# Editing an antibody against a DUF721 domain

The starting design was an antibody Fv modelled against a DUF721 domain-containing protein from Candidatus Peregrinibacteria. The structures and effects on binding described here were computed, not measured, and may be mistaken.

Target sequence: MDSIRSLLPKVLRKRGLHAHAEASLVVHRSTLWIREQLPALAADIHVEKLQDATLIIRCKNSVAAQECQMLASKLKTYLEQECGITVKEVCIMRA

Starting design: VH: QVQLVESGPGLVQPSQSLSITCTVSGFSLSDSAIHWVRQSPGKGLEWLGVIYLFGTTYYNAAFISRLSITKDNSKSQVFFKMNSLQPNDTAVYYCDRTDRLENYIAYWGQGTLVTVSA VL: DVLMTQSPLSLPVSLGDQASISCRSSQTLLNDFGNNYLEWYLQKPGQSPKLLIYKASNRAYGVPDRFSGSGSGTDFTLKISRVEAEDLGVYYCFQSLNKSRTFGGGTKLEIK

Predicted complex (target, then binder):
């Protein structure tokens, strides 16, 4: 596997971790994961921010929002198992 | 210069509760999960539980009825409480930090010995 | 709970020998994303445990390449190609896939 997502931990470790806030790391890793799962809809999906343990994802249309909602549980599992981050909620919003 | 230092009572009487404070430095509790592990001569290493960045906890199924892990990010402290101690709970107790990028235990405390009198 | 079974319990060696330690789990440690959540720790006498291997085969930072991990699913192996005196101690496998994590019983690597 040579995707950008799979290489990210190695790249970040080489550059040091103190340059990244935890919230921006969660947003970035979520963004890359969603692009791998939903490449045709990537332009319509924006992982906006992590606020109060809630990951906010904004979608341009109802198709993108529906697909993100179907993946929300798997995204939480990905973040927990692969990234060590347990967010409380994933909130999908229409733009 | 990540450090985790456990502070516990040393000696506990049977049936009493154990409280251990883990004081961390060199990182923020908002950035890393904290695990608790104990080690006894008879049983080796036993995983006890974890508290994640936003307060979610998981516990070893064998301990869940008597174990509580909490934290105060502003004090850089994690609190371990276990009820109803018996002599076979005598062990060295560790608090440990995960890696920020990969989900594994990367840093171990020095450990604190807790002895439960027979 | 996921049961972790290590063998052997004690492994006497001469310096320079190859050593091999087995760990088996009662449930698969392969997650939905293709990673095996099996770790190896070494505890040297008088010290806290230290991570050697994560995700079954990845060496932690600073771990010499004479250590290698392999396996998938339920059957895992740690190999040391040439044992050095600093490698002596107790080796533990650890599964971190299940919410209730578990250690193996340990394998003591010691001089014959």
């Amino acid at each position: 596997m040579d995707s950008i997502r799979s290489l990210l931990p190695k790249v970040l470790r080489k550059r040091g971790l103190h340059a990244h806030a935890e919230a921006s790391l969660v947003v970035h890793r979520s963004t890359l994961w969603i692009r791998e799962q939903l490449p045709a809809l990537a332009a319509d999906i924006h992982v906006e921010k992590l606020q109060d343990a809630t990951l906010i994802i904004r979608c341009k249309n109802s198709v993108a929002a529906q697909e993100c909602q179907m993946l929300a549980s798997k995204l939480k599992t990905y973040l927990e198992q692969e990234c060590g981050i347990t967010v409380k909620e994933v909130c999908i919003m229409r733009a | 210069q990540v450090q985790l230092v456990e502070s516990g009572p040393g000696l506990v009487q049977p049936s009493q509760s154990l409280s251990i404070t883990c004081t961390v430095s060199g990182f923020s509790l908002s950035d890393s999960a904290i695990h608790w592990v104990r080690q006894s001569p008879g049983k080796g290493l036993e995983w006890l539980g974890v508290i994640y960045l936003f307060g979610t906890t998981y516990y070893n199924a064998a301990f869940i009825s008597r174990l509580s892990i909490t934290k105060d990010n502003s004090k850089s402290q994690v609190f371990f409480k276990m009820n109803s101690l018996q002599p076979n709970d005598t062990a060295v107790y560790y608090c440990d930090r995960t890696d920020r990028l990969e989900n594994y235990i990367a840093y171990w405390g020095q450990g604190t010995l807790v002895t439960v009198s027979a | 709970d996921v049961l972790m079974t290590q063998s052997p319990l004690s492994l006497p060696v001469s310096l320079g020998d190859q050593a091999s330690i087995s760990c088996r789990s009662s449930q698969t440690l392969l997650n939905d994303f293709g990673n095996n959540y099996l770790e190896w720790y070494l505890q040297k006498p008088g010290q806290s445990p230290k991570l050697l291997i994560y995700k079954a085969s990845n060496r932690a930072y600073g771990v010499p390449d004479r250590f290698s991990g392999s396996g998938s699913g339920t059957d895992f192996t740690l190999k040391i190609s040439r044992v050095e005196a600093e490698d002596l101690g107790v080796y533990y496998c650890f599964q971190s896939l299940n919410k209730s994590r578990t250690f193996g019983g340990g394998t003591k690597l010691e001089i014959k």

Numbering runs sequentially along each chain. Antibody residues are marked heavy-chain or light-chain; all others belong to the target.

The light chain gripped the helix carrying Q81 and E82, with light-chain F33 nestled against W33, K74, T77, Y78 and E82. Heavy-chain CDR-H2 covered L50, A53, G84 and T86 and hydrogen-bonded to E80, while CDR-H3 reached P9, L12, R13 and E22. Each mutant was built on, and compared with, the best design so far, called the template.

## CDR-H2 and its surroundings

The first mutant, heavy-chain L53M and D99E, was predicted to bind more tightly. The leucine had leaned on charged E22, whereas methionine packed against I85, plausibly a better partner for a nonpolar side chain. Heavy-chain D31 no longer crowded the like-charged E22, and light-chain L97 gained contact with Q81. Salt bridges from heavy-chain D99 to R13 and heavy-chain R100 to E22 were lost, apparently at a tolerable cost. Both edits entered the template.

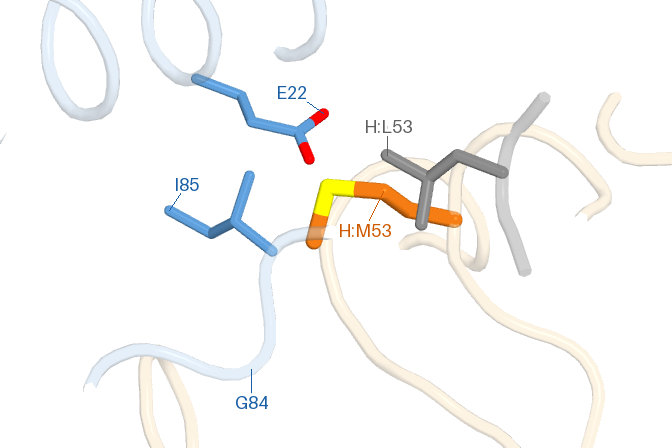
Heavy-chain L53M near E22, G84 and I85, with the old side chain gray, the new one orange and target residues blue. Throughout, dashed lines are the polar contacts of just the one model drawn; the discussion ignores those that don't recur across predictions.

Heavy-chain T56S with Y58E was predicted to bind far more weakly, and no reliable pose emerged. The threonine had rested on T86, and the tyrosine had both packed against and hydrogen-bonded to E80. A glutamate there would probably repel E80, though the serine may have contributed too.

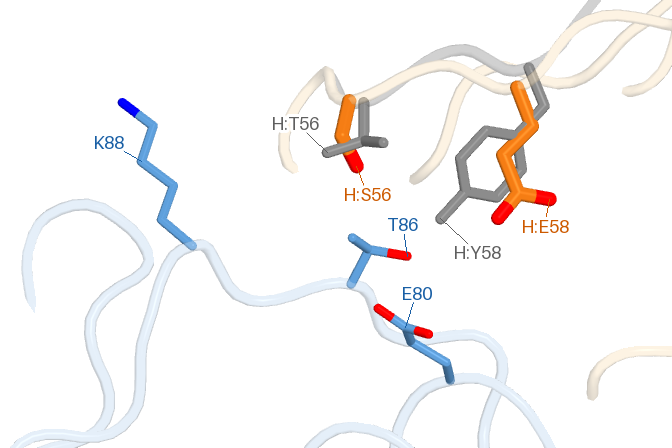
Heavy-chain Y58E and T56S with E80, T86 and K88.

## Around Q81 and E82

Combining heavy-chain S30A with light-chain F33E and N35Y gave much worse predicted binding. The model could not place this mutant with confidence. The serine had only grazed E22, but the phenylalanine had lain among aromatic target residues and the asparagine had hydrogen-bonded to E82. Trading that ring for an acid beside E82 was a likely liability.

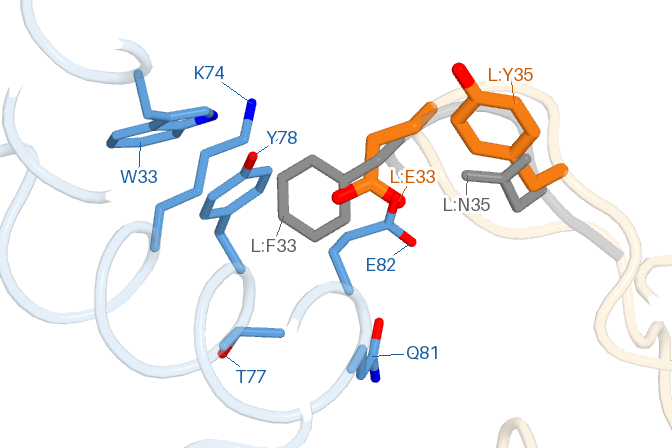
Light-chain F33E and N35Y, overlaid on the earlier pose, with W33, Y78 and E82.

A mutant carrying heavy-chain F54Y and E102T plus light-chain Y37N was also predicted to bind much more weakly. The new tyrosine kept the packing on L50 and A53 and added hydrogen bonds to the T86 and V87 backbone, while the threonine made a backbone bond with C83. However, the shorter asparagine held only the Q81 backbone, giving up E82, and heavy-chain M53 left I85. These losses may have outweighed the new bonds.

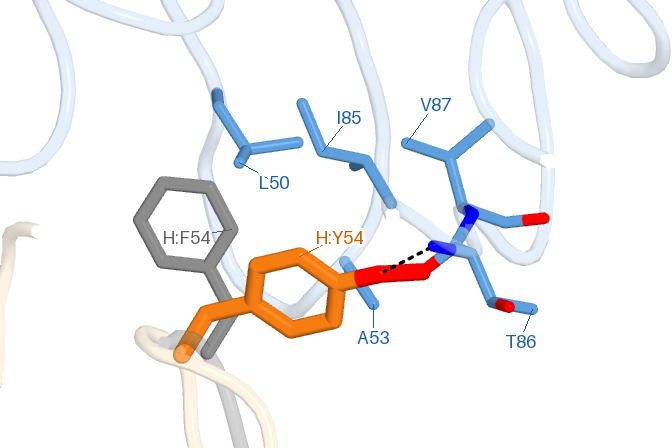
Heavy-chain F54Y with L50, A53, T86 and V87, the old binder overlaid on the new pose.

With heavy-chain S28T and R100N and light-chain Y37D, the antibody was predicted to bind far worse, and its placement was uncertain. The two heavy-chain residues had made little contact in the template. The tyrosine had engaged both Q81 and E82, so losing its reach and putting an acid near E82 seemed the likelier cause.

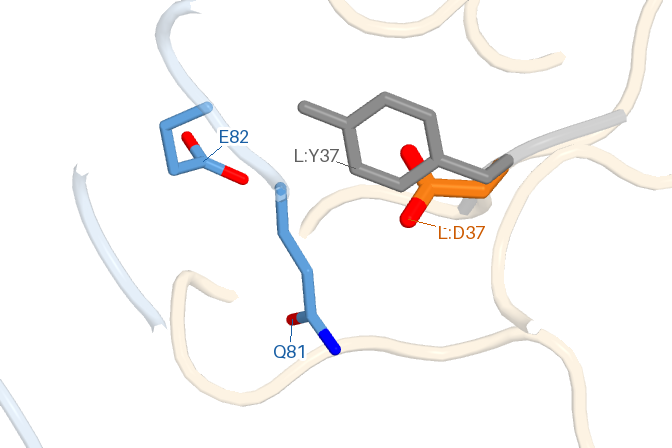
Light-chain Y37D beside Q81 and E82, overlaid on the earlier pose.

Heavy-chain L101V paired with light-chain Y37W was predicted to bind much less tightly. No dependable pose was found. Valine might fall short of L25 and I85, which the leucine had touched, while tryptophan is bulkier than tyrosine and lacks its hydrogen-bonding hydroxyl.

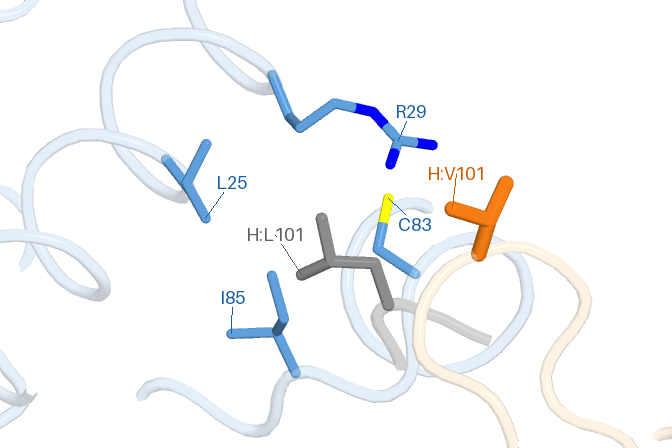
Heavy-chain L101V with L25, R29 and I85, overlaid on the earlier pose.

## The aromatic contacts and the C83 backbone

Predicted binding weakened sharply with heavy-chain F54L and Y58V, leaving no trustworthy model of the complex. The edits removed the rings that had covered L50 and A53 and lain against E80. Smaller aliphatic side chains presumably covered less surface, and valine could not replace the hydrogen bond to E80.

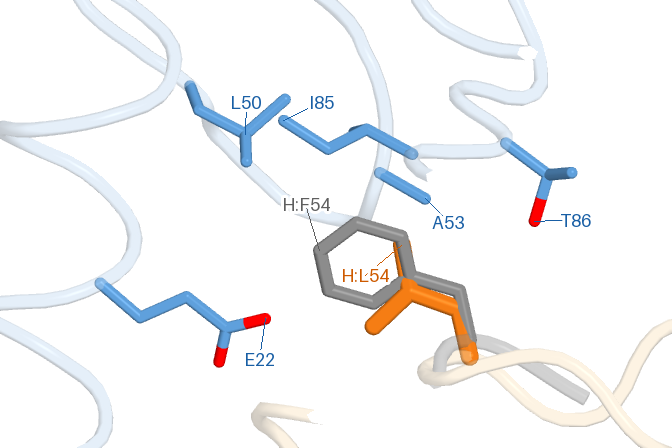
Heavy-chain F54L with L50, A53 and T86, overlaid on the earlier pose.

Heavy-chain S28D and E102R, together with light-chain N35M, were predicted to make binding far worse. This complex also remained unresolved. The serine had had no steady partner, and the glutamate had only brushed E82, C83 and G84. Arginine may have crowded that spot, and methionine could not reproduce the asparagine's hydrogen bond to E82.

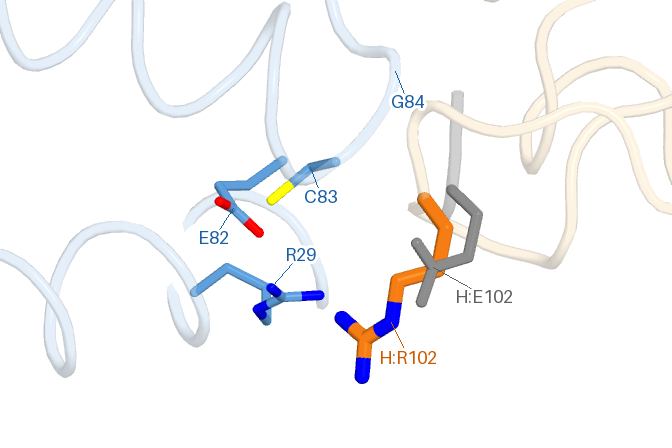
Heavy-chain E102R with R29, E82, C83 and G84.

The light-chain pair N35S and L97Y was predicted to bind more weakly. Serine preserved the hydrogen bond to E82, while the tyrosine replaced leucine's packing on Q81 with a hydrogen bond from its backbone. The lost packing may have mattered, but the contacts offered no clear explanation.

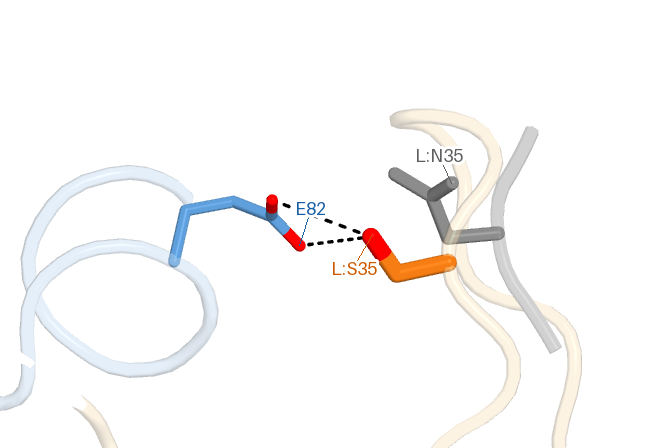
Light-chain N35S beside E82.

Heavy-chain S32G and E102D with light-chain Y37R were predicted to bind worse. Neither serine nor glycine held the target, and the aspartate made a backbone bond with C83. Arginine formed a salt bridge with E82 but gave up tyrosine's packing and its bond to the Q81 backbone. Light-chain N31 and L97 also released Q81, and heavy-chain D31 again approached E22, suggesting that charge pairing could not make up for a poorer fit.

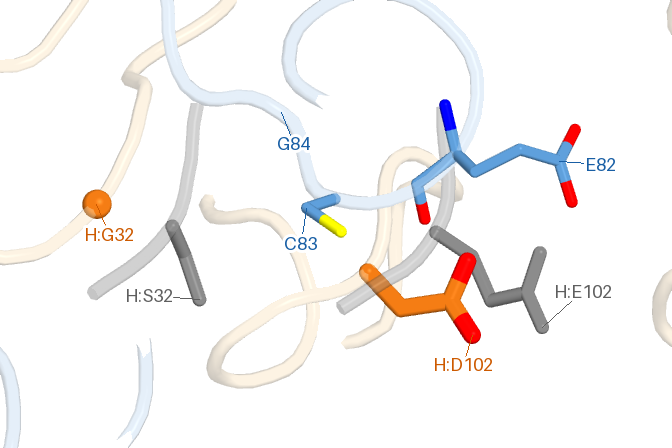
Heavy-chain E102D and S32G with E82, C83 and G84.

For heavy-chain S30T and Y58F plus light-chain F33Y, the prediction was much weaker binding, with no convincing pose. The serine had scarcely reached E22. The aromatic edits removed the hydroxyl that bonded to E80 and added one to the ring lying against W33 and Y78. Either could have upset a close fit.

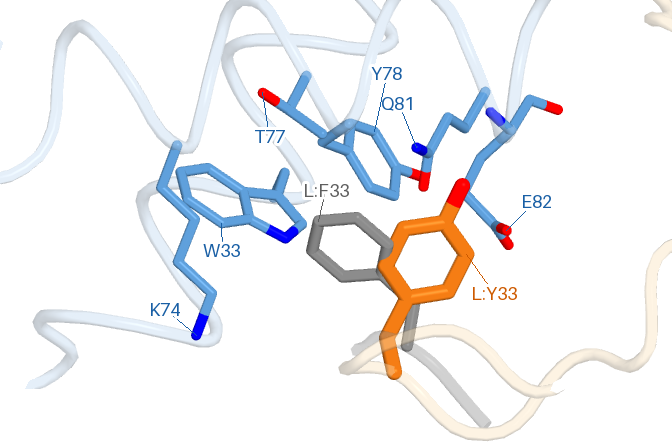
Light-chain F33Y with W33, K74, T77 and Y78, overlaid on the earlier pose.

## CDR-H3 and the neighbouring loops

The mutant with heavy-chain D31M, R100M and N103A was predicted to bind better. The aspartate and arginine had made only glancing contacts, whereas heavy-chain M31 packed on A19 and E22, and heavy-chain M100 on P9, L12 and E22. Flexible, uncharged side chains seemed to suit this partly nonpolar surface. Alanine gave up the asparagine's bond to the E80 backbone, but heavy-chain E99 and Y107 engaged R13, and heavy-chain F54 reached K88. All three edits joined the template, their separate contributions unknown.

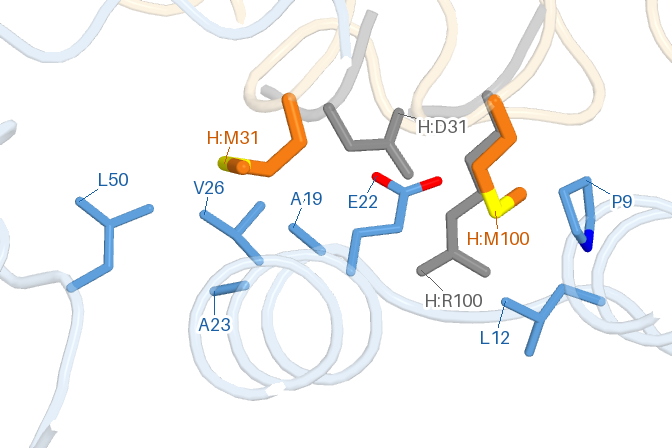
Heavy-chain D31M and R100M with P9, L12, A19 and E22, the old binder overlaid on the new pose.

Heavy-chain F54I with light-chain N35G and K99E was predicted to bind far less tightly and could not be placed reliably. Isoleucine probably could not span L50, A53, V87 and K88 as the ring had. Glycine removed the side-chain bond to E82, and the glutamate put a negative charge where lysine had skimmed E80.

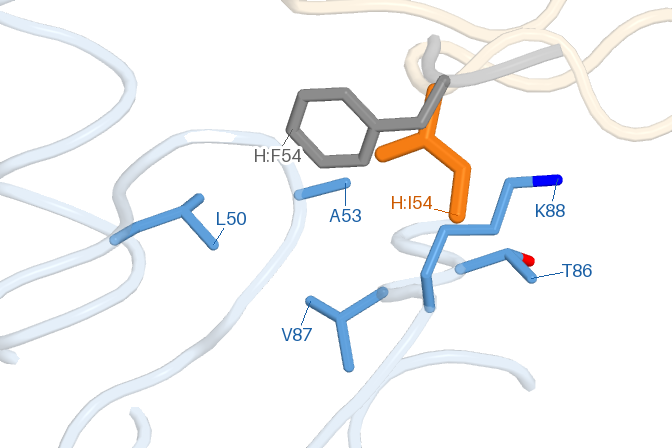
Heavy-chain F54I with L50, A53, V87 and K88, overlaid on the earlier pose.

Introducing heavy-chain R97F and M100V with light-chain L97D led to far worse predicted binding. The pose shifted, and valine sat on C83, away from methionine's partners P9, L12 and E22. The phenylalanine and aspartate found no steady partners, where arginine had grazed E22 and leucine had packed on Q81. Heavy-chain Y58 also lost E80, and new contacts elsewhere apparently did not compensate.

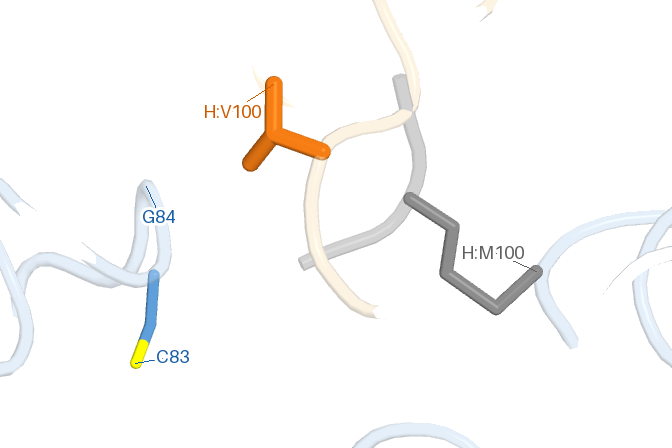
Heavy-chain M100V with C83 and G84, the old binder overlaid on the new pose.

Heavy-chain E99W and E102A plus light-chain F33N were predicted to bind much more weakly. Tryptophan lost the salt bridge to R13, and heavy-chain Y107 lost its hydrogen bond there too. Asparagine merely brushed E82, abandoning the ring's broad packing. Alanine kept the backbone bond with C83, so the other two edits were the stronger suspects.

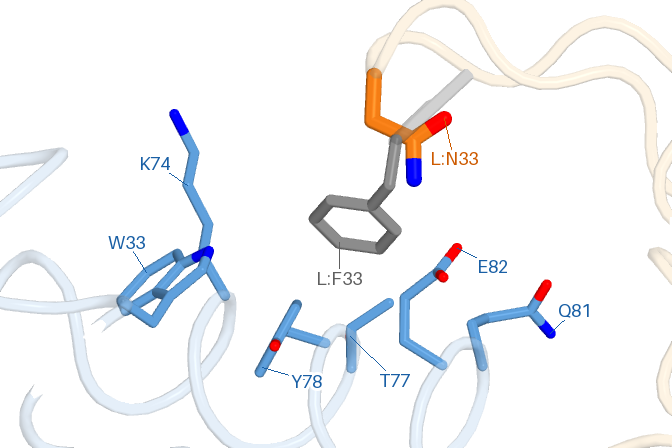
Light-chain F33N with W33, K74, T77, Y78 and E82.

Heavy-chain Y58F with E102D was predicted to bind worse. The aspartate retained the backbone bond with C83 and gained a salt bridge to R5. Phenylalanine, however, lost both the hydrogen bond and the packing on E80, hinting that tyrosine's hydroxyl helped hold the ring in place. Heavy-chain Y52 also slipped off G84.

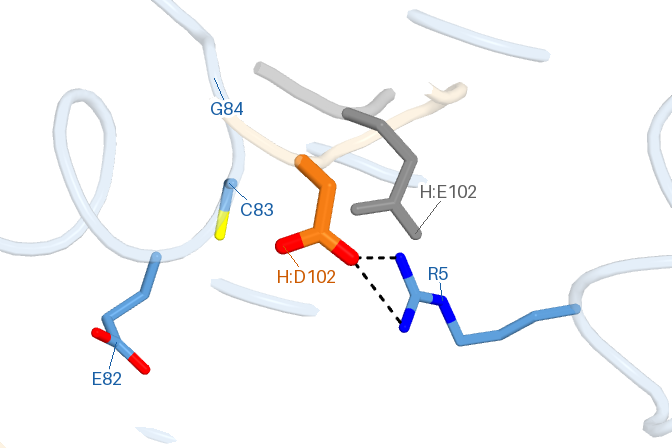
Heavy-chain E102D with R5, E82, C83 and G84.

## What the target wants from a binder

The best design carried heavy-chain D31M, L53M, D99E, R100M and N103A. It was predicted to bind more tightly than the starting design, with a confidently modelled interface.

Final design: VH: QVQLVESGPGLVQPSQSLSITCTVSGFSLSMSAIHWVRQSPGKGLEWLGVIYMFGTTYYNAAFISRLSITKDNSKSQVFFKMNSLQPNDTAVYYCDRTEMLEAYIAYWGQGTLVTVSA VL: DVLMTQSPLSLPVSLGDQASISCRSSQTLLNDFGNNYLEWYLQKPGQSPKLLIYKASNRAYGVPDRFSGSGSGTDFTLKISRVEAEDLGVYYCFQSLNKSRTFGGGTKLEIK

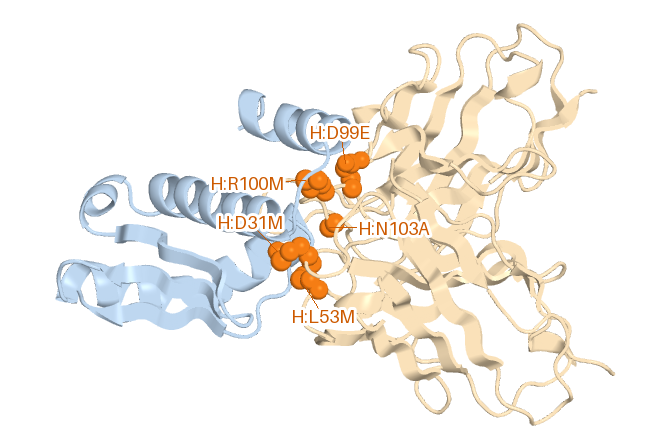
The final complex, with the target pale blue, the binder pale orange and side chains changed from the start as orange spheres.

Because edits always came in groups, the preferences at single positions are inferences. The predictions favored keeping light-chain F33 against W33 and Y78, heavy-chain F54 over L50 and A53, and the hydroxyl-bearing rings of heavy-chain Y58 at E80 and light-chain Y37 at Q81 and E82. Light-chain N31 and N35 supplied neutral hydrogen bonds to the same helix, with light-chain L97 packed beside them.

The predictions also favored long, uncharged side chains on the surface running from P9 and L12 to E22, L25 and I85: methionine at heavy-chain 31, 53 and 100, and leucine at heavy-chain 101. Heavy-chain E99 and Y107 complemented R13. The changes to avoid, on these predictions, were placing acids close to E22, E80 or E82, shortening well-packed side chains, and altering the aromatic anchors, even by a single hydroxyl.